# Reshaping a minibinder against TrkA

The surface this binder covered on TrkA, a Trk system potassium uptake protein from an unclassified Actinomycetota bacterium, was a mostly helical patch with a nonpolar middle and charged edges. The binder, 64 residues long, lay across it mainly with its first two helices.

Target sequence: MNVIVAGCGRVGSQLATLLSVDGHNVTVIDRDDAAFQRLGSTFNGVTVKGLAFDVEVLEEAGARECDTFAAVTDLDNTNLMAAEVARKLFSIPHVVARLYNPVRERTYQQLGLDYVCGTTLVADALLDKVKAGHGHHLSALGDVELVEFKVSADAAGKTVHDIEAHHGMRIAAVARRSTTFVPQADTMLERGDVLVASVKDEAFGRITHLMEE

Starting binder: SKIDKLAEIARDLFKNHPDMIDEFFEAKFAKSNTKEEKKEKKKKAKRLVEKGDWEELAEFVLEN

Predicted complex (target, then binder):
């Protein structure tokens, strides 16, 4: 995949490195040459010095052959302008932007921009930990929740089949020590296993005893 | 054209979100030769936004 990462700060450098290690063709844009020092030795892509919404810079970075553009500077309005230029001038099919200040979230939404608000994301994650003791909510599909939790003593020694049958849930994955796997029905759960499971909202109260806090 | 697309982008963003104007031009003209030149370019760009001269603004931004 041909990816442009606009911004080489803490977020951009890490994103660019991860994409490069994953085998993508990555170009990083930053107006400050010193920022590229964050990329380290595992980055094997290209750097372009310049302003993220500058048309000449975007052409040099390969915007006309780009599959994905990520506007991830620490300036929300720069990211917004860069994303709009990438989407509307260069017709890049996948454009994603970092949003730092939640106050601007309505603007990003009104423009239909695919974005991640770091402040909101962190606040939601912290809220989950402040309310810890009921697992980690990963996602929902209607009244079905996808949850992550550590196996308690009450669940240890039971099979996946036993747990699923008696609690109205399905176990999708198990993390045990440094190994993660998709369990079988006869897989025996151990205390300290981390499960990912789907459960209906109405059944959630029945499974809290399976969770180690 | 490049100018027409940039003018449309600038119009949509700056008309709906005028708080962007100062930050955008501060970033665009940061590498100007002097503080006075930077200030003059920012003033001209902001005047073009105020008057709604979007194609002239797009040309000015591309040239500077």
């Amino acid at each position: 995949m041909n990816v442009i990462v606009a911004g080489c700060g803490r977020v951009g450098s890490q994103l660019a490195t991860l994409l490069s290690v994953d085998g993508h063709n990555v170009t990083v844009i930053d107006r400050d040459d010193a920022a590229f020092q964050r990329l380290g030795s595992t980055f094997n892509g290209v750097t372009v010095k310049g302003l993220a919404f500058d048309v000449e810079v975007l052409e040099e970075a390969g915007a006309r052959e780009c599959d994905t553009f990520a506007a991830v500077t620490d300036l929300d309005n720069t990211n917004l302008m860069a994303a709009e230029v990438a989407r509307k001038l260069f017709s890049i099919p996948h454009v994603v932007a970092r949003l730092y200040n939640p106050v601007r979230e309505r603007t990003y939404q009104q423009l239909g921009l695919d974005y991640v608000c770091g402040t909101t994301l962190v606040a939601d994650a912290l809220l989950d930990k402040v309310k810890a003791g009921h697992g980690h909510h990963l996602s929902a599909l209607g009244d079905v929740e996808l949850v992550e939790f550590k196996v308690s003593a009450d669940a240890a020694g039971k099979t996946v089949h036993d747990i699923e049958a008696h609690h109205g849930m399905r176990i999708a994955a198990v993390a045990r020590r440094s190994t993660t796997f998709v369990p079988q029905a006869d897989t025996m759960l151990e205390r300290g296993d981390v499960l990912v499971a789907s459960v209906k909202d109405e059944a959630f109260g029945r499974i809290t005893h399976l969770m180690e806090e | 054209s490049k100018i027409d697309k940039l003018a449309e982008i600038a119009r949509d963003l700056f008309k709906n979100h005028p708080d962007m104007i100062d930050e955008f031009f501060e970033a665009k003209f940061a590498k100007s030769n002097t503080k006075e030149e930077k200030k003059e370019k920012k003033k001209k760009a902001k005047r073009l936004v105020e008057k709604g001269d979007w194609e002239e603004l797009a040309e000015f931004v591309l040239e500077n």

All structures and effects on binding described here came from computation, not experiment.

In the starting model, binder helix 1 ran over the target's V55, L89, V85, M81 and L80, while helix 2 reached N77 and F53. Salt bridges to the target's E59, K88, R104 and D54 ringed the patch. Each variant was built on the current lead, initially the starting binder, and compared with it.

## L6N

With L6N, predicted binding deteriorated sharply. The binder's L6, in helix 1, had rested against the target's V55 and L89, and the variant could not be placed reliably. A polar amide probably made a poor substitute between two greasy side chains. Leucine stayed.

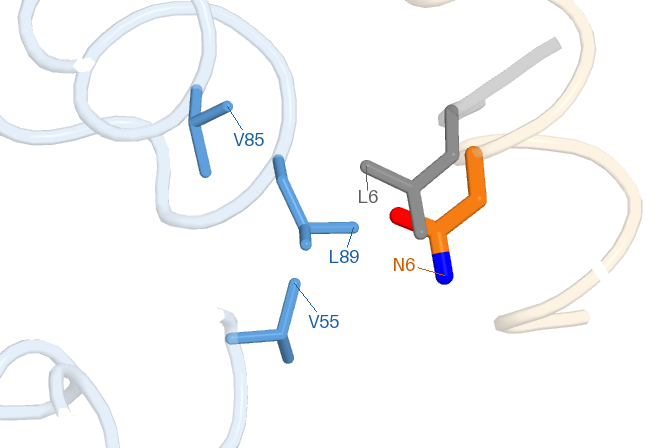
L6N beside the target's V55, V85 and L89, with the old side chain gray, the new one orange and target residues blue. These views use one predicted model apiece and draw its polar contacts as dashes; the text counts only contacts that most of the models share.

## K5R

The K5R form was predicted to grip the target less tightly. The binder's K5, also in helix 1, had leaned on the target's L89; with arginine, the binding arrangement became uncertain. The charge was the same, so side-chain shape may have mattered, though the contacts did not settle it. Lysine was retained.

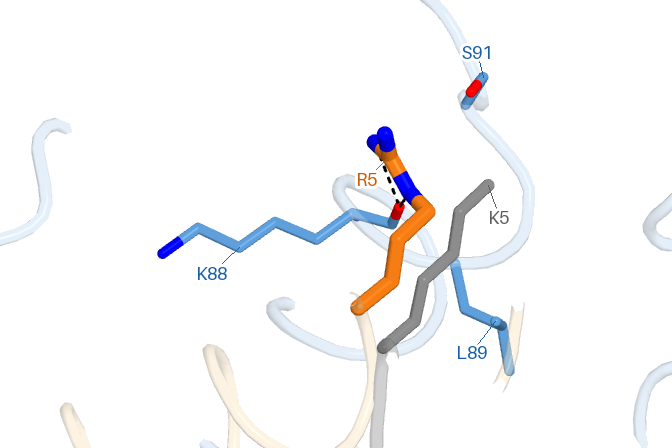
K5R with the target's K88, L89 and S91.

## A30S

Variant A30S showed essentially no change in computed affinity. The binder's A30, in the loop after helix 2, only grazed the target's R31, and serine made no lasting contact. There was apparently little to lose here, and the lead stood.

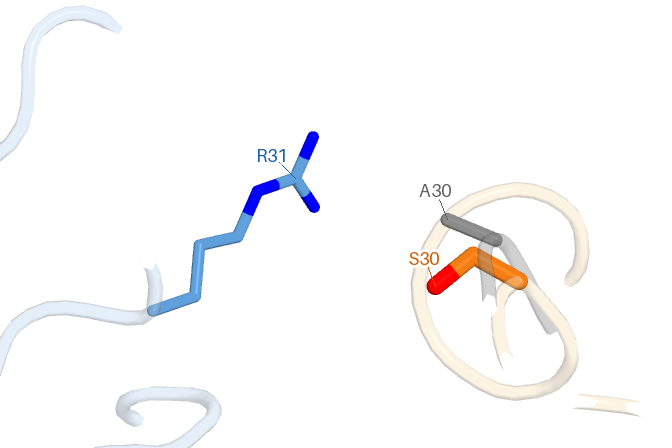
A30S near the target's R31.

## A30E

The A30E variant's modelled grip was about as tight as before. Glutamate might have paired with the target's positively charged R31, but it formed no stable contact. This loop position seemed too peripheral to matter, and it remained alanine.

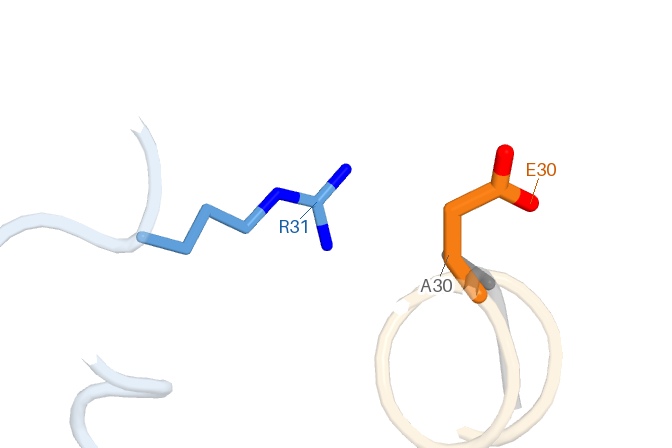
A30E near the target's R31.

## F24Y

F24Y improved predicted binding, and the variant became the current lead. In binder helix 2, tyrosine lay against the target's F53 and M81 just as phenylalanine had, keeping a ring on that nonpolar surface. Elsewhere, the binder's L6 lost its contacts with the target's V55 and L89. No hydrogen bond appeared for the new hydroxyl, so the contacts left the gain unexplained.

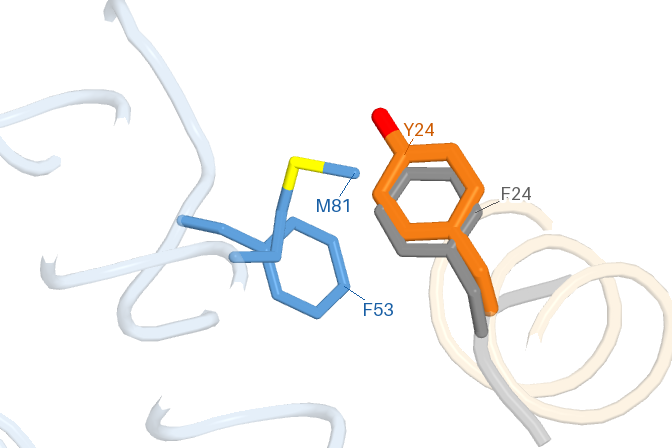
F24Y with the target's F53 and M81.

## E23Q and L62Q

The binder carrying E23Q and L62Q was predicted to hold the target far less tightly. Its E23, in helix 2, had hydrogen-bonded to the target's N77, and its L62, in helix 4, had covered the target's V55. No dependable bound arrangement emerged. Either removing the charge or making a nonpolar contact polar could have been responsible, and both changes were dropped.

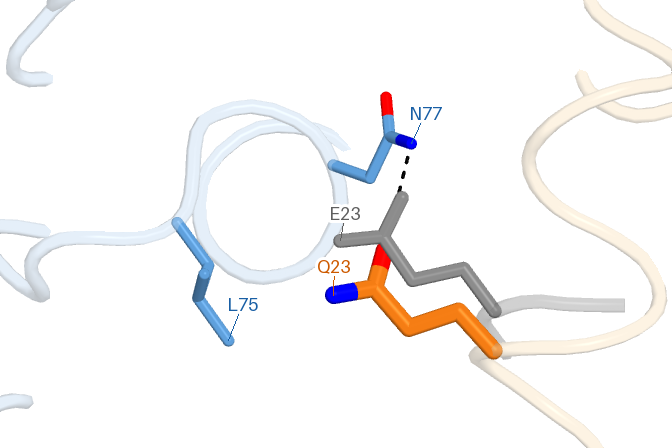
E23Q with the target's L75 and N77.

## F14H

Variant F14H brought a large loss in computed affinity. The binder's F14, in helix 1, had pressed against the target's M81, and with histidine the model no longer settled on a clear placement. The smaller, more polar ring was probably a poorer partner for methionine. Phenylalanine stayed.

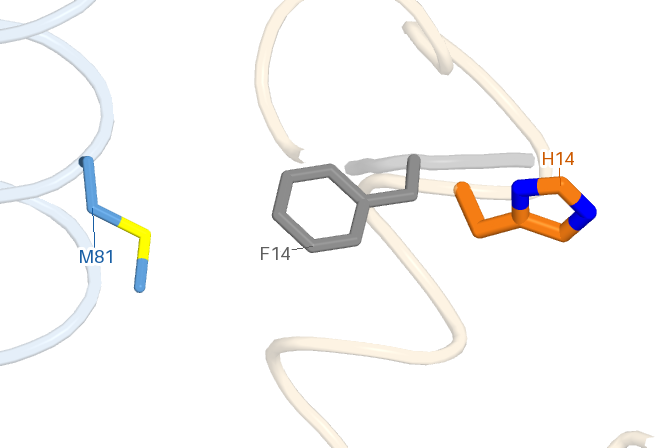
F14H beside the target's M81.

## A27E

The A27E variant's predicted grip was no tighter or looser to speak of. Alanine, in binder helix 2, had touched the target's F53. Glutamate also reached the target's L51, formed a salt bridge with R31 and hydrogen-bonded to T78. The cost of taking a charge out of water may have cancelled those additions, and the change was not kept.

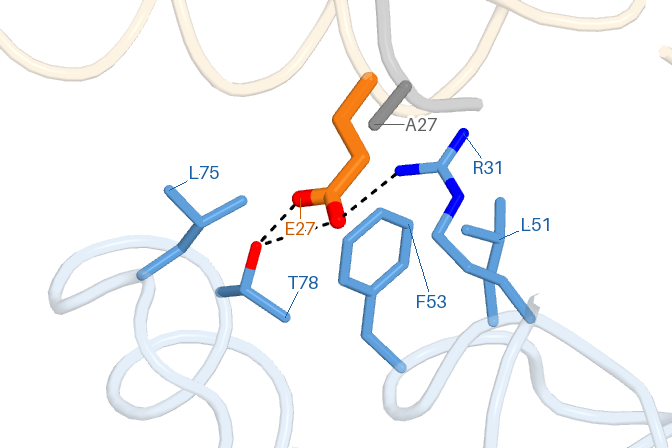
A27E among the target's R31, L51, F53, L75 and T78.

## H17V

With H17V, modelled binding improved, giving a new lead. Histidine, in the loop between binder helices 1 and 2, had sat against the target's T107, whereas valine only brushed N77, L80 and T107. Such light contacts did not explain the gain, though a compact nonpolar residue may have fitted this junction more easily.

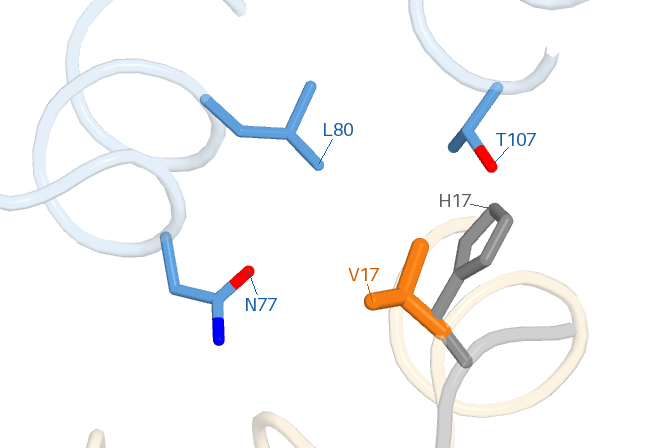
H17V with the target's N77, L80 and T107.

## N16L

The N16L form was predicted to grip more tightly and took over as lead. Asparagine, at the end of binder helix 1, had hardly reached the target's L111. Leucine settled against both T107 and L111, and the binder's L13 gained contact with L111 too. The likely benefit was a wider continuous patch of buried nonpolar surface.

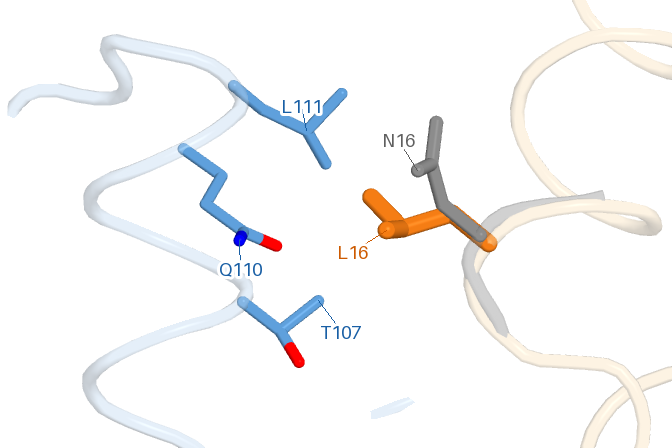
N16L with the target's T107, Q110 and L111.

## A10H and A27L

The variant combining A10H and A27L showed a gain in computed affinity, and both changes were carried forward. In binder helix 1, H10 reached the target's M81, where alanine had made no consistent contact. In helix 2, L27 lay firmly on the target's F53, while alanine had by then only skimmed R31, L51 and F53. The binder's E23 lost some packing against the target's N77. Both larger side chains plausibly filled space, but neither could be credited alone.

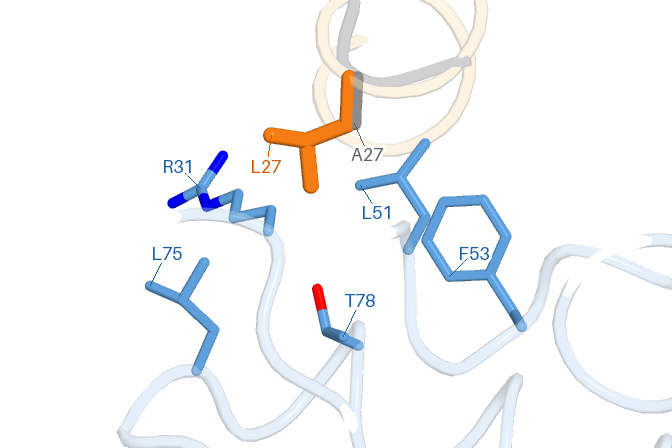
A27L among the target's R31, L51, F53, L75 and T78.

## Y24K

The Y24K variant's predicted grip was looser than the lead's. Lysine kept tyrosine's contact with the target's F53 but lost M81. New contacts from the binder's M20 to the target's L80, and from L27 to the target's L51, did not compensate. A charged chain probably suited this nonpolar spot poorly, and tyrosine stayed.

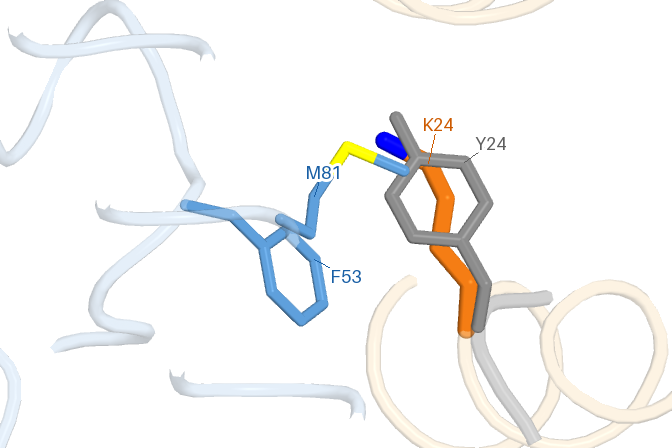
Y24K with the target's F53 and M81.

## L13Y

With L13Y, predicted binding fell steeply. The binder's L13, in helix 1, had nestled among the target's L80, M81, E84 and L111. Tyrosine hydrogen-bonded to the backbone of the target's N77 but kept only L80 and M81, and the binder's M20 lost its hold on M81. The ring was probably too bulky for a site that leucine filled well, so leucine remained.

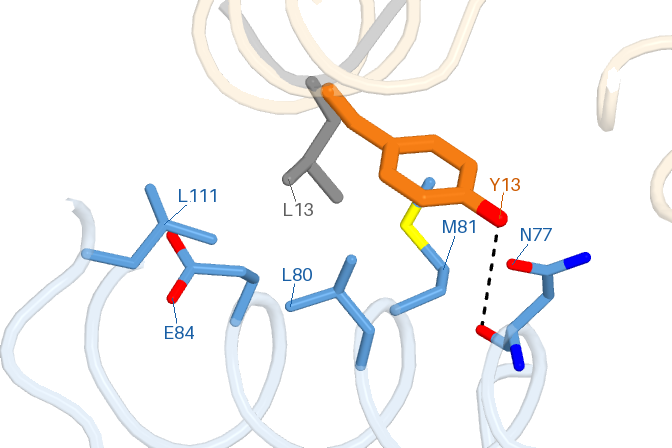
L13Y among the target's N77, L80, M81, E84 and L111.

## K2L and I9K

The binder with K2L and I9K, both in helix 1, was predicted to grip less tightly. L2 rested on the target's V55 and L89, which lysine had by then only grazed. K9 formed a salt bridge with the target's E84 and still touched K88, but gave up isoleucine's contact with V85.

Elsewhere, the binder's H10 lost the target's M81, while L6 gained the target's L89 and M20 its L80. Uncovering the nonpolar V85 was a plausible cost, although the changes were not tested separately. Neither was kept.

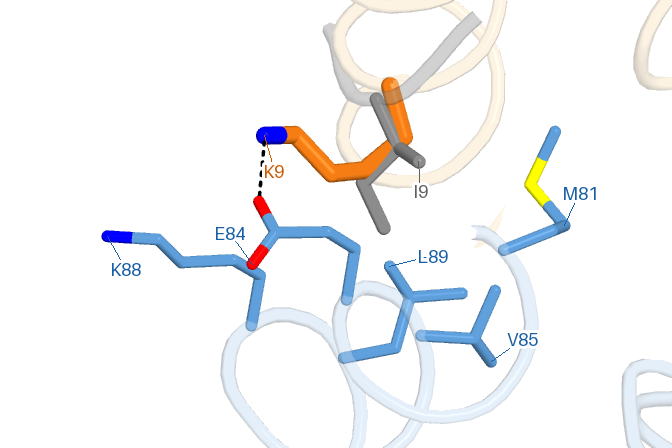
I9K with the target's M81, E84, V85, K88 and L89.

## K2M

Variant K2M left computed affinity about unchanged and was not adopted. Lysine had lightly touched the target's V55, E59 and L89, while methionine made fuller contact with V55 and L89, as leucine had. This tolerance for a nonpolar residue hinted, without proof, that I9K had caused the previous loss.

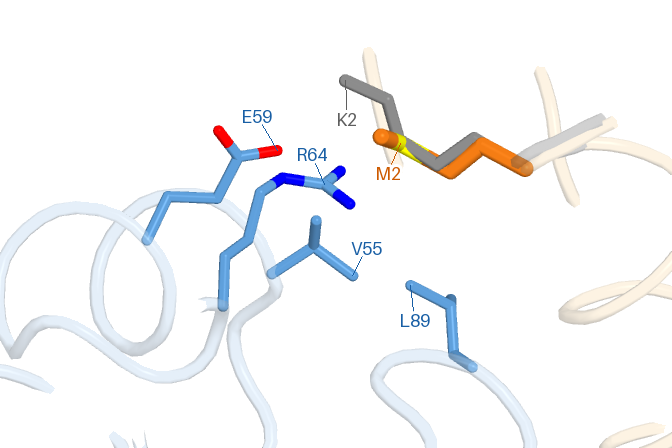
K2M with the target's V55, E59, R64 and L89.

## Y24L

The Y24L variant's modelled grip was about as tight as the lead's. Leucine kept the target's F53 and M81 and added N77. The binder's M20 shifted from the target's M81 to L80, while L6 and E23 regained packing against the target's L89 and N77, respectively. A ring therefore seemed optional, provided both F53 and M81 stayed covered. The lead kept tyrosine.

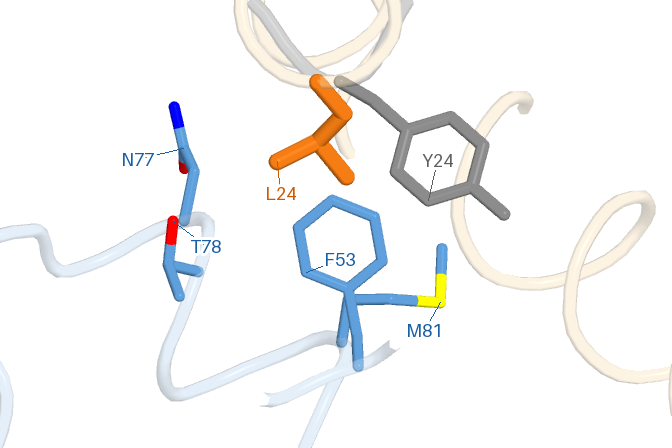
Y24L with the target's F53, N77, T78 and M81.

## L16M

With L16M, predicted binding held steady. Methionine met the target's T107 and L111 just as leucine had, suggesting that nonpolar bulk mattered more here than exact shape. Leucine was retained.

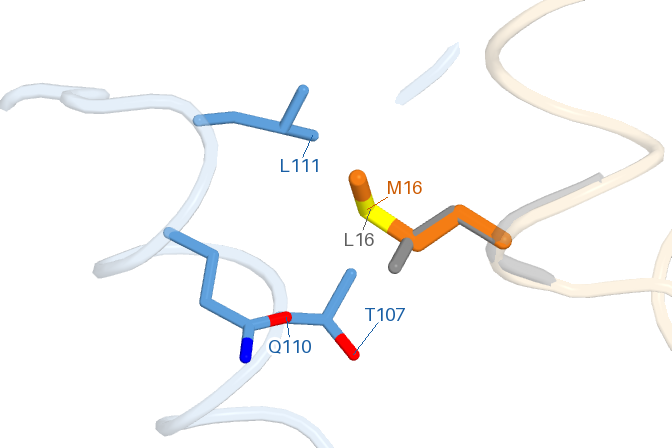
L16M with the target's T107, Q110 and L111.

## K43E

The K43E form was predicted to hold the target about as tightly as the lead. Neither residue, in binder helix 3, made lasting contact with the target, which probably explained why reversing the charge did so little. The change was left out.

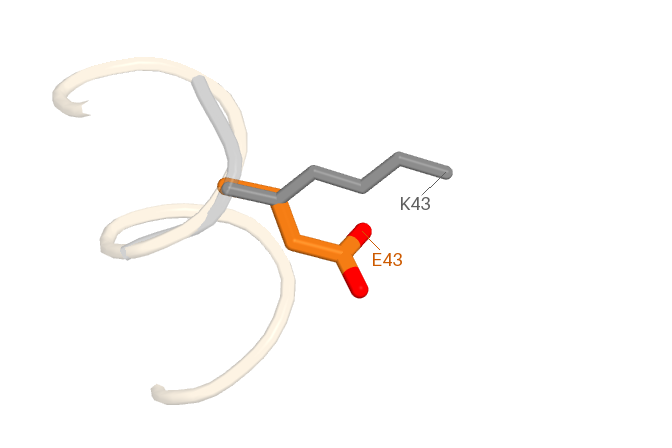
K43E, with no target residue close enough to be drawn.

## The final design

The best design overall carried A10H, N16L, H17V, F24Y and A27L. It had a confidently modelled interface and was predicted to bind far better than the starting binder.

Final binder: SKIDKLAEIHRDLFKLVPDMIDEYFELKFAKSNTKEEKKEKKKKAKRLVEKGDWEELAEFVLEN

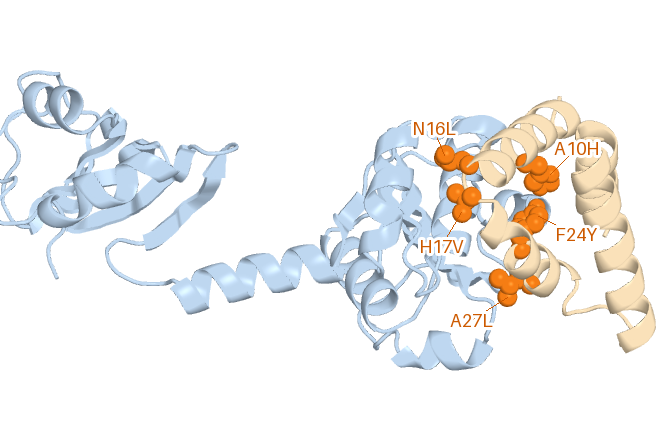
The final complex, with the target pale blue, the binder pale orange and side chains that differ from the start as orange spheres.

## What this target wanted from a binder

The predictions favored well-fitted nonpolar cover around the target's M81: leucine at binder position 13, phenylalanine at 14, and tyrosine or leucine at 24, bridging to the target's F53. Leucine or methionine at 16 extended that cover to the target's T107 and L111, and valine was preferred to histidine at 17. Histidine at 10 and leucine at 27 helped as a pair.

The models also favored keeping the binder's K5 and L6, even though L6's contacts came and went. Its I9, E23 and L62 looked worth preserving, on the weaker evidence of paired changes. At the rim, the binder's D19 and K28 kept salt bridges to the target's R104 and D54, but were never varied.

The changes to avoid, by these predictions, were polar replacements at binder positions 6 and 14, lysine at 24, arginine at 5 and a bulky ring at 13. Positions 2, 30 and 43 tolerated the single changes tried. New hydrogen bonds and salt bridges were no guarantee of a predicted gain, especially when nonpolar contact was lost along the way.